User: The target is a fatty acyl-CoA reductase from Clupeocephala.

Target sequence: MVTIPEYYEGKNVLITGATGFMGKVLLEKLLRSCPGVKAAYVLVRPKAGQVPNVRIADMINCKLFDRLREEQPDFAEKIVAVNSDLTQPDLDLSIEDQETLVGCINIVFHCAATIRFNEPLKDAMQLNVLATQKMLNLAHRMKHFWCLSTCPRLCPCDRELIEEVVYPPPSITGSS

Starting binder: PDDEDILQDMRKIFDKYDKDGSGTLSRDEARKAAREFLERYGDDVGLNEEQSISLFYILFQLN

In silico complex, binder last:
């Protein structure tokens, strides 16, 4: 049986919603628990006057990351910021960024809070469904895609949670 | 409140509902913890109940 750190060893992970509180928690836990992960690509919305790297620096400049910073002083070098907007066609990814992600991502965590608490339930569900469909469309293009590793606590609270479908390793790469 | 204050309170809420000290919460306990968390921080974090349950599991049951 593969341990969690062994599963992520050498892997490139894509995280949506990484600037939100939940996404930051996941990012910190992933990097601290799996020091062998190659890189964590985080989708961030452009903010007026700020490039994505500034947004990442601001995001990790908080006490949530103190333990990770202490244990892995260079952890920020593993974080790669990518401009994106989940509400837009193709996630508003540039062609260059799409090609980078398609070529290198192994595992996707879809943590983006595209559902707004104050929206009518129907509209929030549609936004979440559309964002997930766009993520799945991108993931299906990924050449080395393995799966969302079931973080046991992301899934155990409800079996109806949407989970990313895993390509079995090489034996089915031609059928999907 | 900053992220550290939120995390500190989440630890307190977790400990409140982890009555046997096992380091795990049952599904019902996690739901209660999530509701208490959202009552206090719901406007600050922008999470629904299911996301909050998942957050407690990420923070405290993946250690």
């Amino acid at each position: 049986m593969v341990t969690i750190p062994e599963y992520y060893e050498g892997k490139n992970v894509l995280i949506t919603g990484a600037t939100g509180f939940m996404g930051k928690v996941l990012l910190e836990k992933l990097l601290r628990s799996c020091p062998g992960v190659k890189a964590a690509y985080v989708l961030v919305r452009p903010k007026a006057g700020q490039v994505p790297n500034v947004r990442i620096a601001d995001m990790i400049n908080c006490k949530l990351f103190d333990r990770l910073r202490e244990e892995q002083p260079d952890f920020a070098e593993k974080i790669v910021a990518v401009n994106s907007d989940l509400t837009q066609p193709d996630l508003d990814l540039s062609i260059e960024d799409q090609e980078t992600l398609v070529g290198c991502i192994n595992i996707v965590f879809h943590c983006a809070a595209t559902i707004r608490f104050n929206e009518p339930l129907k509209d929030a569900m549609q936004l979440n469904v559309l964002a997930t469909q766009k993520m799945l469309n991108l993931a299906h293009r990924m050449k080395h895609f393995w799966c969302l590793s079931t973080c046991p606590r992301l899934c155990p609270c409800d079996r109806e949670l949407i989970e990313e479908v895993v390509y079995p390793p090489p034996s089915i790469t031609g059928s999907s | 409140p900053d992220d550290e204050d939120i995390l500190q309170d989440m630890r307190k809420i977790f400990d409140k509902y982890d009555k046997d000290g096992s380091g795990t919460l049952s599904r019902d306990e996690a739901r209660k913890a999530a509701r208490e968390f959202l009552e206090r921080y719901g406007d600050d974090v922008g999470l629904n109940e299911e996301q909050s349950i998942s957050l407690f599991y990420i923070l405290f049951q993946l250690n």

Every structure and binding outcome here is computed rather than measured.

Round 1 introduces G46P and I53Y into the binder. What happens to binding?

Model: Predicted binding decreases, so the starting binder remains the baseline. Its loop residue G46 grazes target A113, while I53 in helix 3 has no stable contact. The variant cannot be placed reliably. Proline may restrict the loop, but either swap could be responsible.

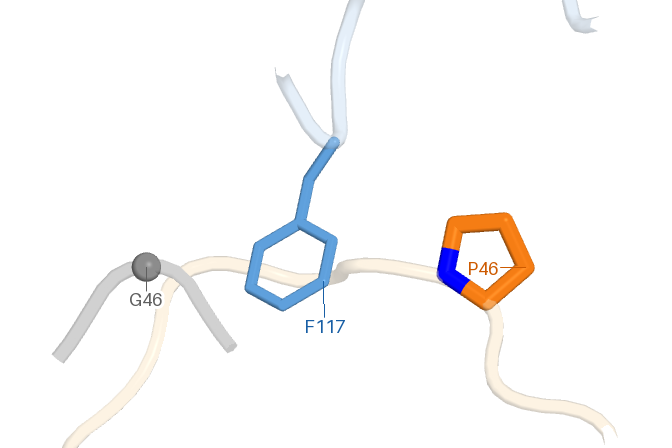
G46P is overlaid on the earlier pose near target F117, with the old residue gray, the new one orange and target residues blue. Each close-up shows one of several predicted models, with close polar atoms joined by dashes; only those that persist from model to model count as bonds in the text.

User: In round 2, do E4Y and L47M strengthen the binder's hold?

Model: Yes, predicted binding strengthens greatly, and both swaps enter the baseline. In helix 1, Y4 rests against target K63, as glutamate does. In the loop, M47 reaches target F21 and M22, where leucine meets only M22. Flexible methionine plausibly suits this hydrophobic patch, though the swaps arrive together and the pose shifts, adding a backbone hydrogen bond between binder Q61 and target K29.

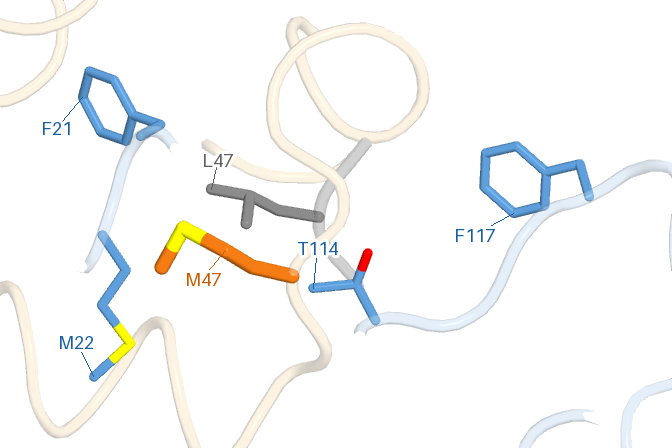
L47M is shown with target F21, M22, T114 and F117.

User: Will the target be bound less tightly after D43S, Y57F and Q61K in round 3?

Model: Yes, less tightly in the prediction. Binder position 43 has no steady contact either way. Y57F removes a hydroxyl in helix 3 and loses contact with target R153. Q61K, in the following loop, gives up packing and hydrogen bonds involving target K29, R153 and L154. Those losses may explain the decline.

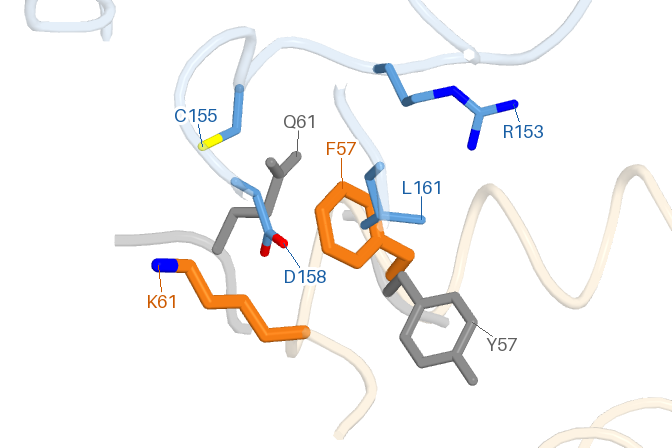
Q61K and Y57F appear near target R153, C155 and D158, with the old binder overlaid on the new pose.

User: Does round 4, L55V with Q61M, bind more tightly or more loosely than the baseline?

Model: More loosely, as modelled. In helix 3, L55 covers target F21, M22 and V25, whereas the shorter valine reaches only M22. Binder M61 loses glutamine's hydrogen bonds and just brushes target R159 as the pose shifts. Reduced hydrophobic coverage probably contributes.

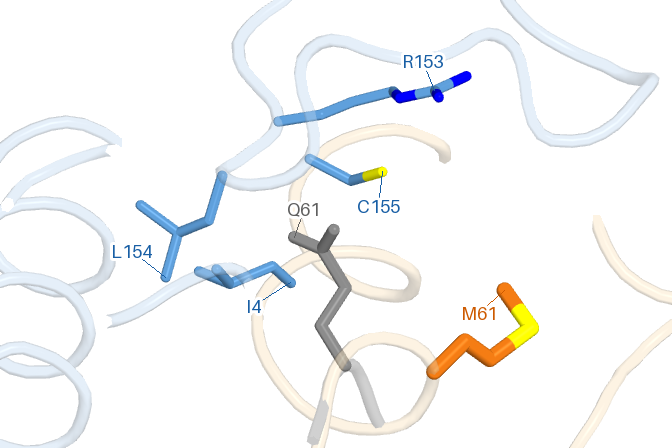
Q61M is shown with target I4, R153, L154 and C155.

User: Which direction does affinity move with I6K, D43E and L62K in round 5?

Model: Predicted affinity moves upward, making this the baseline. In helix 1, K6 retains contact with target F21, presumably through its hydrocarbon stem. In the loops, E43 skims target R116 and F117, while K62 loses leucine's contacts with target I4, P5 and S33. The pose shifts: binder Q61 loses its hydrogen bonds, but binder M10 meets target F21 and binder R11 leaves target R32. Relief of that like-charge repulsion may help.

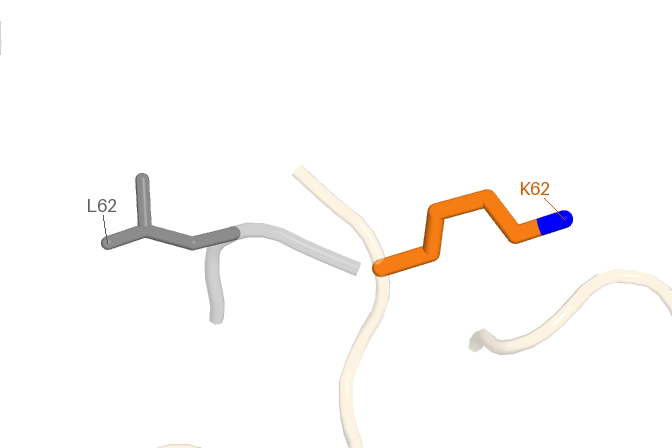
L62K is shown with the old binder overlaid on the new pose and no target residue close enough to draw.

User: Round 6 introduces D3L, M47V and I58V. What happens to binding?

Model: Predicted binding decreases sharply, and no dependable pose emerges. In the baseline, D3 in helix 1 forms a salt bridge with target K24, M47 touches target M22, and I58 in helix 3 meets target P152, R153 and L154. Removing a charge and shortening two side chains could undermine any of these.

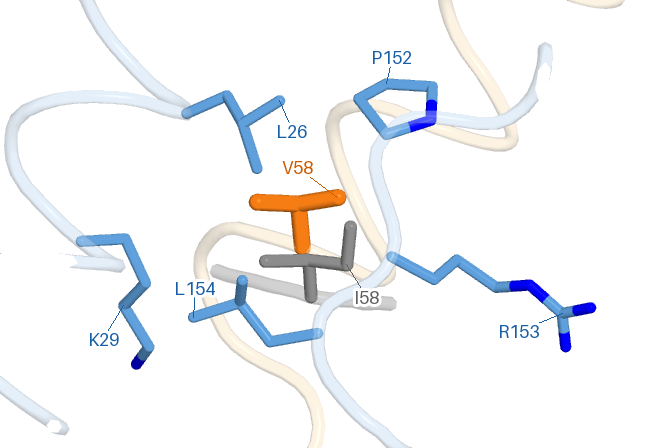
I58V is shown with target L26, K29, P152, R153 and L154.

User: Do V45E and I58F strengthen the hold in round 7?

Model: No, predicted binding gets weaker. Binder F58 reaches further than isoleucine, adding target V25, L26 and K29, with a backbone hydrogen bond to K29. Binder loop position 45 stays against target F21 but now carries a charge. That mismatch, or crowding by the new ring, may outweigh the added contacts.

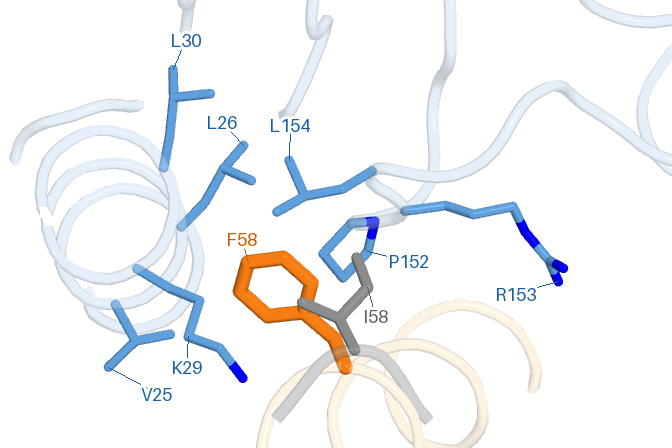
I58F is shown with target V25, L26, K29, P152 and L154.

User: Will the target be bound less tightly after D3V and M47Q in round 8?

Model: Yes, far less tightly by prediction, with the binder's placement uncertain. Valine cannot reproduce D3's salt bridge to target K24, and glutamine puts a polar amide where M47 meets target M22. Losing methionine's hydrophobic fit could explain both this round and round 6, though neither isolates it.

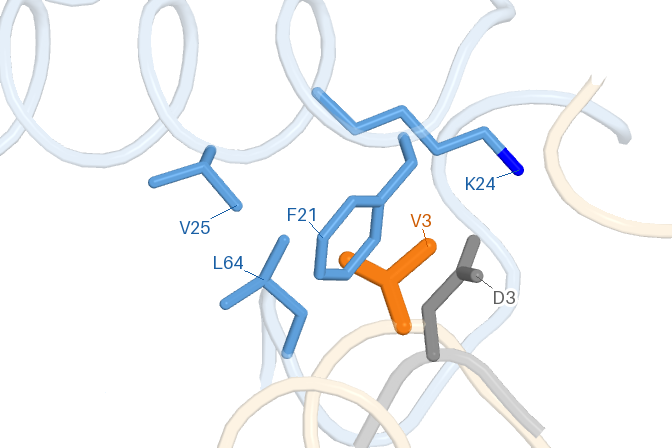
D3V is shown with target F21, K24, V25 and L64.

User: Does round 9, F37V with I58W, bind more tightly or more loosely?

Model: More loosely, according to the prediction. F37 in helix 2 lies against target F21, a contact valine loses. Binder W58 adds target I4, L26, K29 and L30, but the pose shifts, and binder M47 and Q51 both leave target M22. Accommodating tryptophan may come at the expense of packing elsewhere.

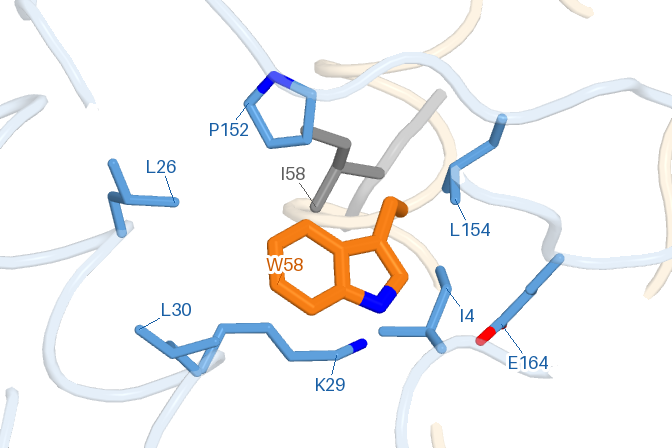
I58W is shown with target I4, L26, K29, L30, P152 and L154.

User: Which way does affinity move with K6F and E50R in round 10?

Model: Computed affinity moves steeply downward. In the baseline, K6 lies on target F21, and E50 in helix 3 only grazes target C151. The swaps add a rigid ring and reverse a charge, but without a trustworthy pose, contacts cannot explain the drop.

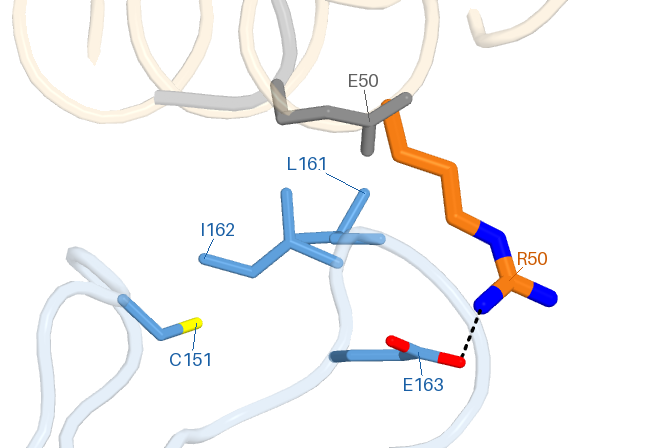
E50R is shown with target C151, L161, I162 and E163.

User: Round 11 brings K6L and L59I. What happens to binding?

Model: Predicted binding decreases greatly. Binder L6 still meets target F21. In helix 3, I59 keeps target V25 but trades packing against target K29 for a backbone hydrogen bond. Binder F37 and V45 both lose target F21, suggesting that the swaps disturb the fit around that ring.

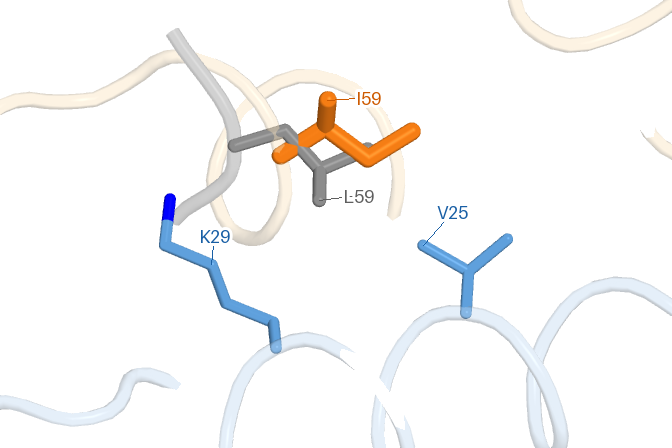
L59I is shown with target V25 and K29.

User: Do K6R and I58M strengthen the hold in round 12?

Model: Yes, they strengthen predicted binding, and both join the baseline. Binder R6 keeps the positive charge and the contact with target F21. M58 retains target P152 and L154, gives up R153 and adds L26 and K29. Binder L55 also trades target M22 for P152. Unbranched methionine may fill this space more comfortably than a ring, although arginine could share the credit.

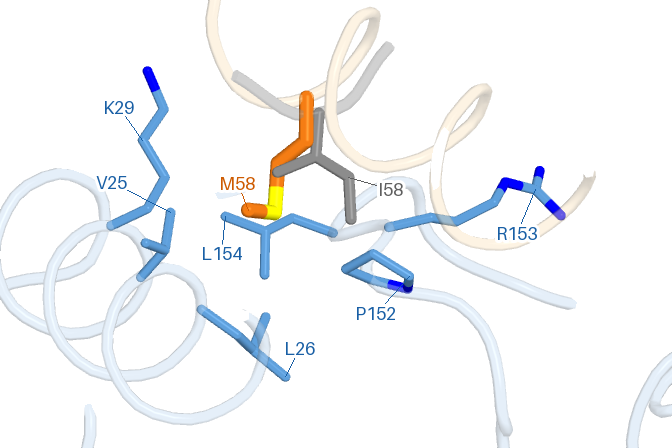
I58M is shown with target L26, K29, P152, R153 and L154.

User: Will the target be bound less tightly after Y4T, L7N and E43R in round 13?

Model: Yes, the expected binding is much looser, and no reliable pose results. In the baseline's helix 1, Y4 and L7 cover target K63 and L64, which threonine and polar asparagine may do poorly. E43R could also place a positive charge near target R116.

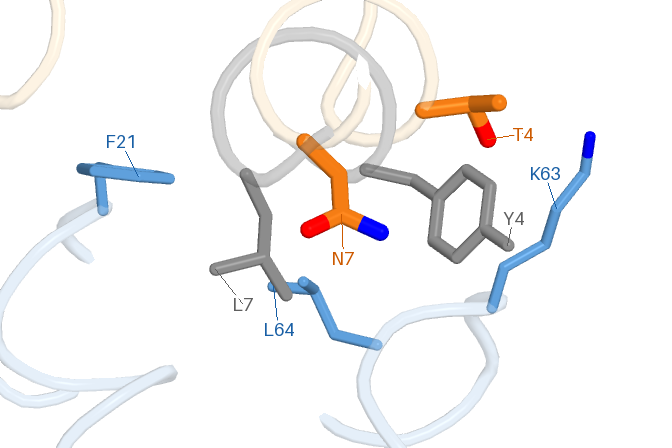
L7N and Y4T are overlaid on the earlier pose beside target F21, K63 and L64.

User: Does round 14, Q51V with L55S, bind more tightly or more loosely?

Model: Far more loosely, as computed. Q51 in helix 3 nestles against target M22, C151 and P152 and hydrogen-bonds to the backbone of target T150. Valine cannot make that side-chain bond and meets only target A113. Binder S55 touches target M22 instead of V25 and P152. Both the lost bond and the lost packing probably matter.

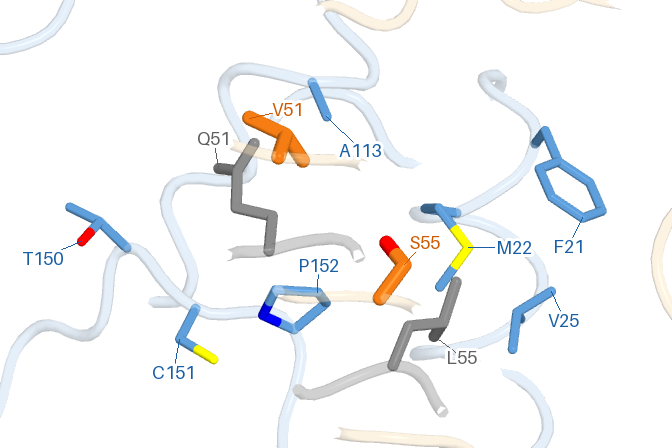
Q51V and L55S are shown with target M22, V25, A113, T150 and P152.

User: Which direction does affinity take with Y4K, E50A and L59F in round 15?

Model: Sharply downward in the prediction. Binder K4 stays against target K63, A50 still skims target C151, and F59 keeps target V25 while adding K29. Binder L7 moves from target L64 to V25. These modest changes explain little, though repulsion between the two lysines is plausible.

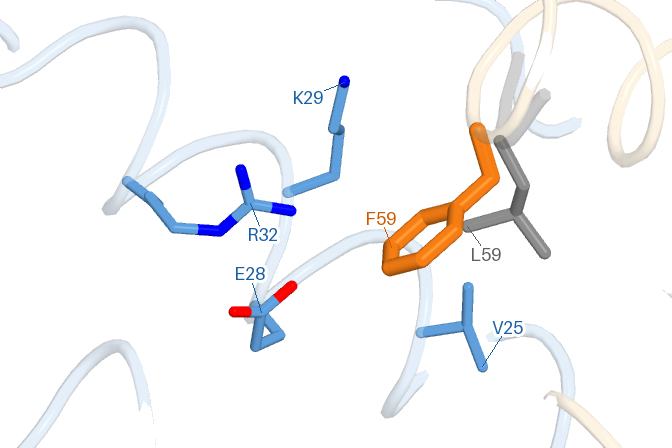
L59F is shown with target V25, E28, K29 and R32.

User: Round 16 introduces R6F and G46I. What happens to binding?

Model: Modelled binding falls a long way. Binder F6 keeps target F21 and adds I115. Where glycine makes only glancing contact, I46 reaches target L121, A124 and M125 and forms a backbone hydrogen bond with target T114. However, binder F37 and M47 lose target F21, and M47 also loses target M22. The new contacts seem a poor substitute.

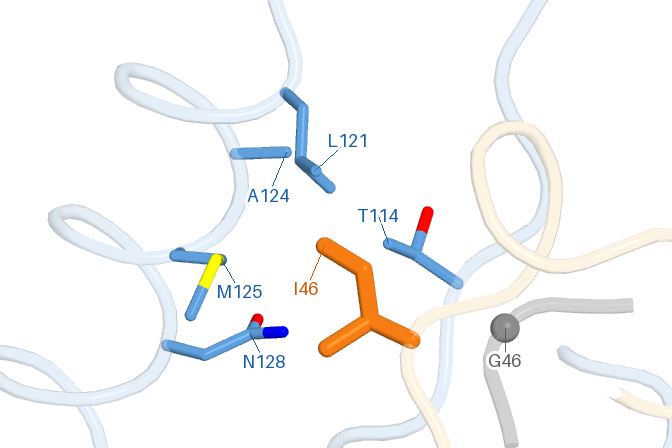
G46I is shown with target T114, L121, A124 and M125.

User: Do E50D and L55F strengthen the hold in round 17?

Model: No, predicted binding gets much weaker. The shorter D50 loses a faint contact with target C151, while F55 keeps target V25 and P152 and adds F21 and M22. The contacts do not explain so large a decline. The ring may fit awkwardly, or aspartate, a poor helix former, may unsettle helix 3.

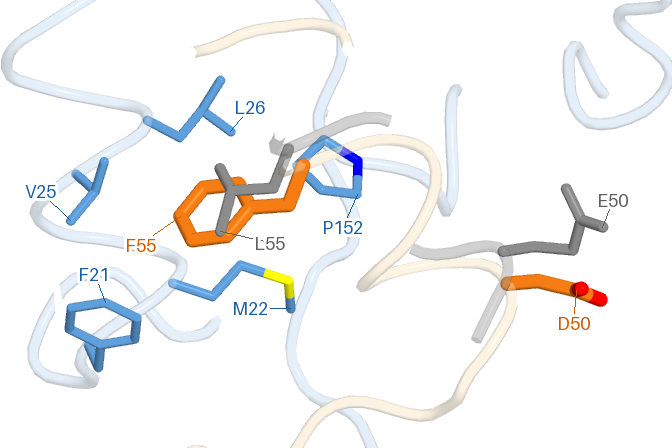
L55F and E50D are shown with target F21, M22, V25, L26 and P152.

User: Will the target be bound less tightly after D3V and L59Y in round 18?

Model: No, about equally tightly in the prediction, so the baseline stands. Binder V3 keeps target F21 but loses L64 and the salt bridge to K24. Binder Y59 keeps target V25, adds K29 and hydrogen-bonds to target E28. The gains and losses may cancel, and the salt bridge appears dispensable in this combination.

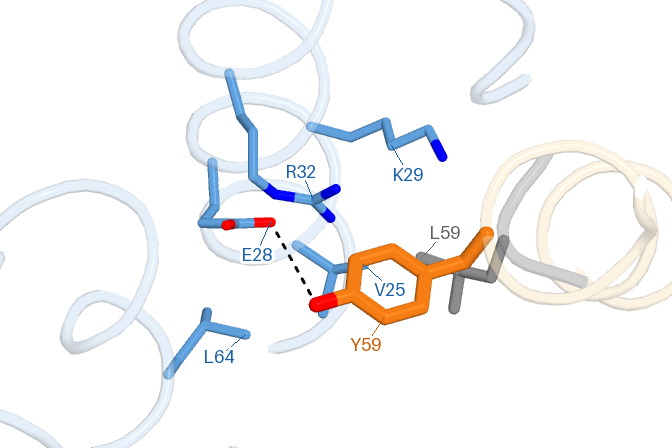
L59Y is shown with target V25, E28, K29 and R32.

User: Does round 19, E43D with Q51I, bind more tightly or more loosely?

Model: Much more loosely, by prediction. Binder D43 brushes target R116, as glutamate does. I51 retains target M22 and P152 but loses C151 and the hydrogen bond to T150, while binder M47 leaves target F21. Together with round 14, this suggests that a branched hydrophobic side chain cannot stand in for glutamine here.

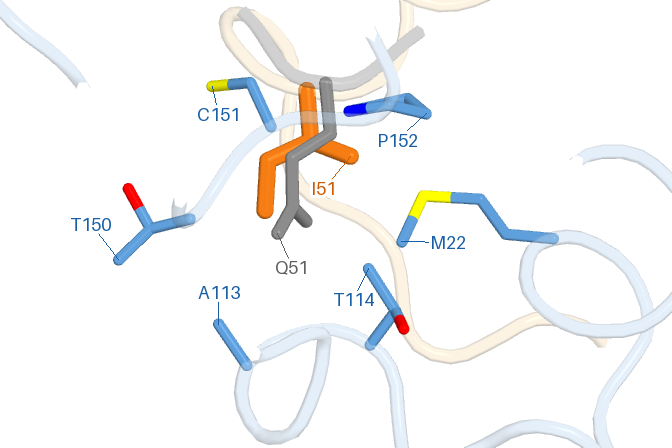
Q51I is shown with target M22, T150, C151 and P152.

User: Which design comes out best overall?

Model: The round 12 design, which is predicted to bind far better than the start. It carries E4Y, I6R, D43E, L47M, I58M and L62K.

Final binder: PDDYDRLQDMRKIFDKYDKDGSGTLSRDEARKAAREFLERYGEDVGMNEEQSISLFYMLFQKN

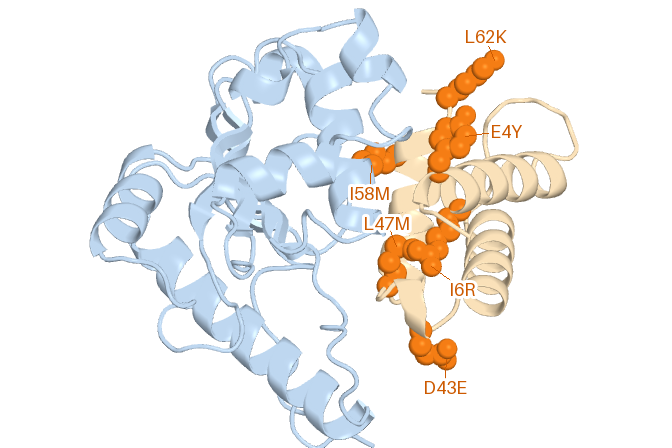
The final complex shows the target in pale blue and the binder in pale orange, with side chains that differ from the start as orange spheres.

User: What does this target want from a binder?

Model: The predictions favor hydrophobic coverage of target F21, M22 and V25, supplied by binder M10, F37, M47, L55 and L59. They favor flexible methionine at binder position 47 and also at 58, where it spans target L26, K29, P152 and L154. Leucine seems the best size tried at 55, and glutamine at 51 combines packing with a hydrogen bond to the backbone of target T150.

Around that core, they favor a long, positively charged side chain at binder position 6, with Y4 and L7 against target K63 and L64. Acidic D3 and D44 in the binder pair with target K24 and R116, respectively.

They disfavor shortening the core side chains or making them polar, replacing binder G46, and putting aromatic rings at binder positions 6, 55 or 58. Extra contacts appear unhelpful when they cost packing around target F21 and M22. Since every round combines swaps, each preference for a single position remains an inference.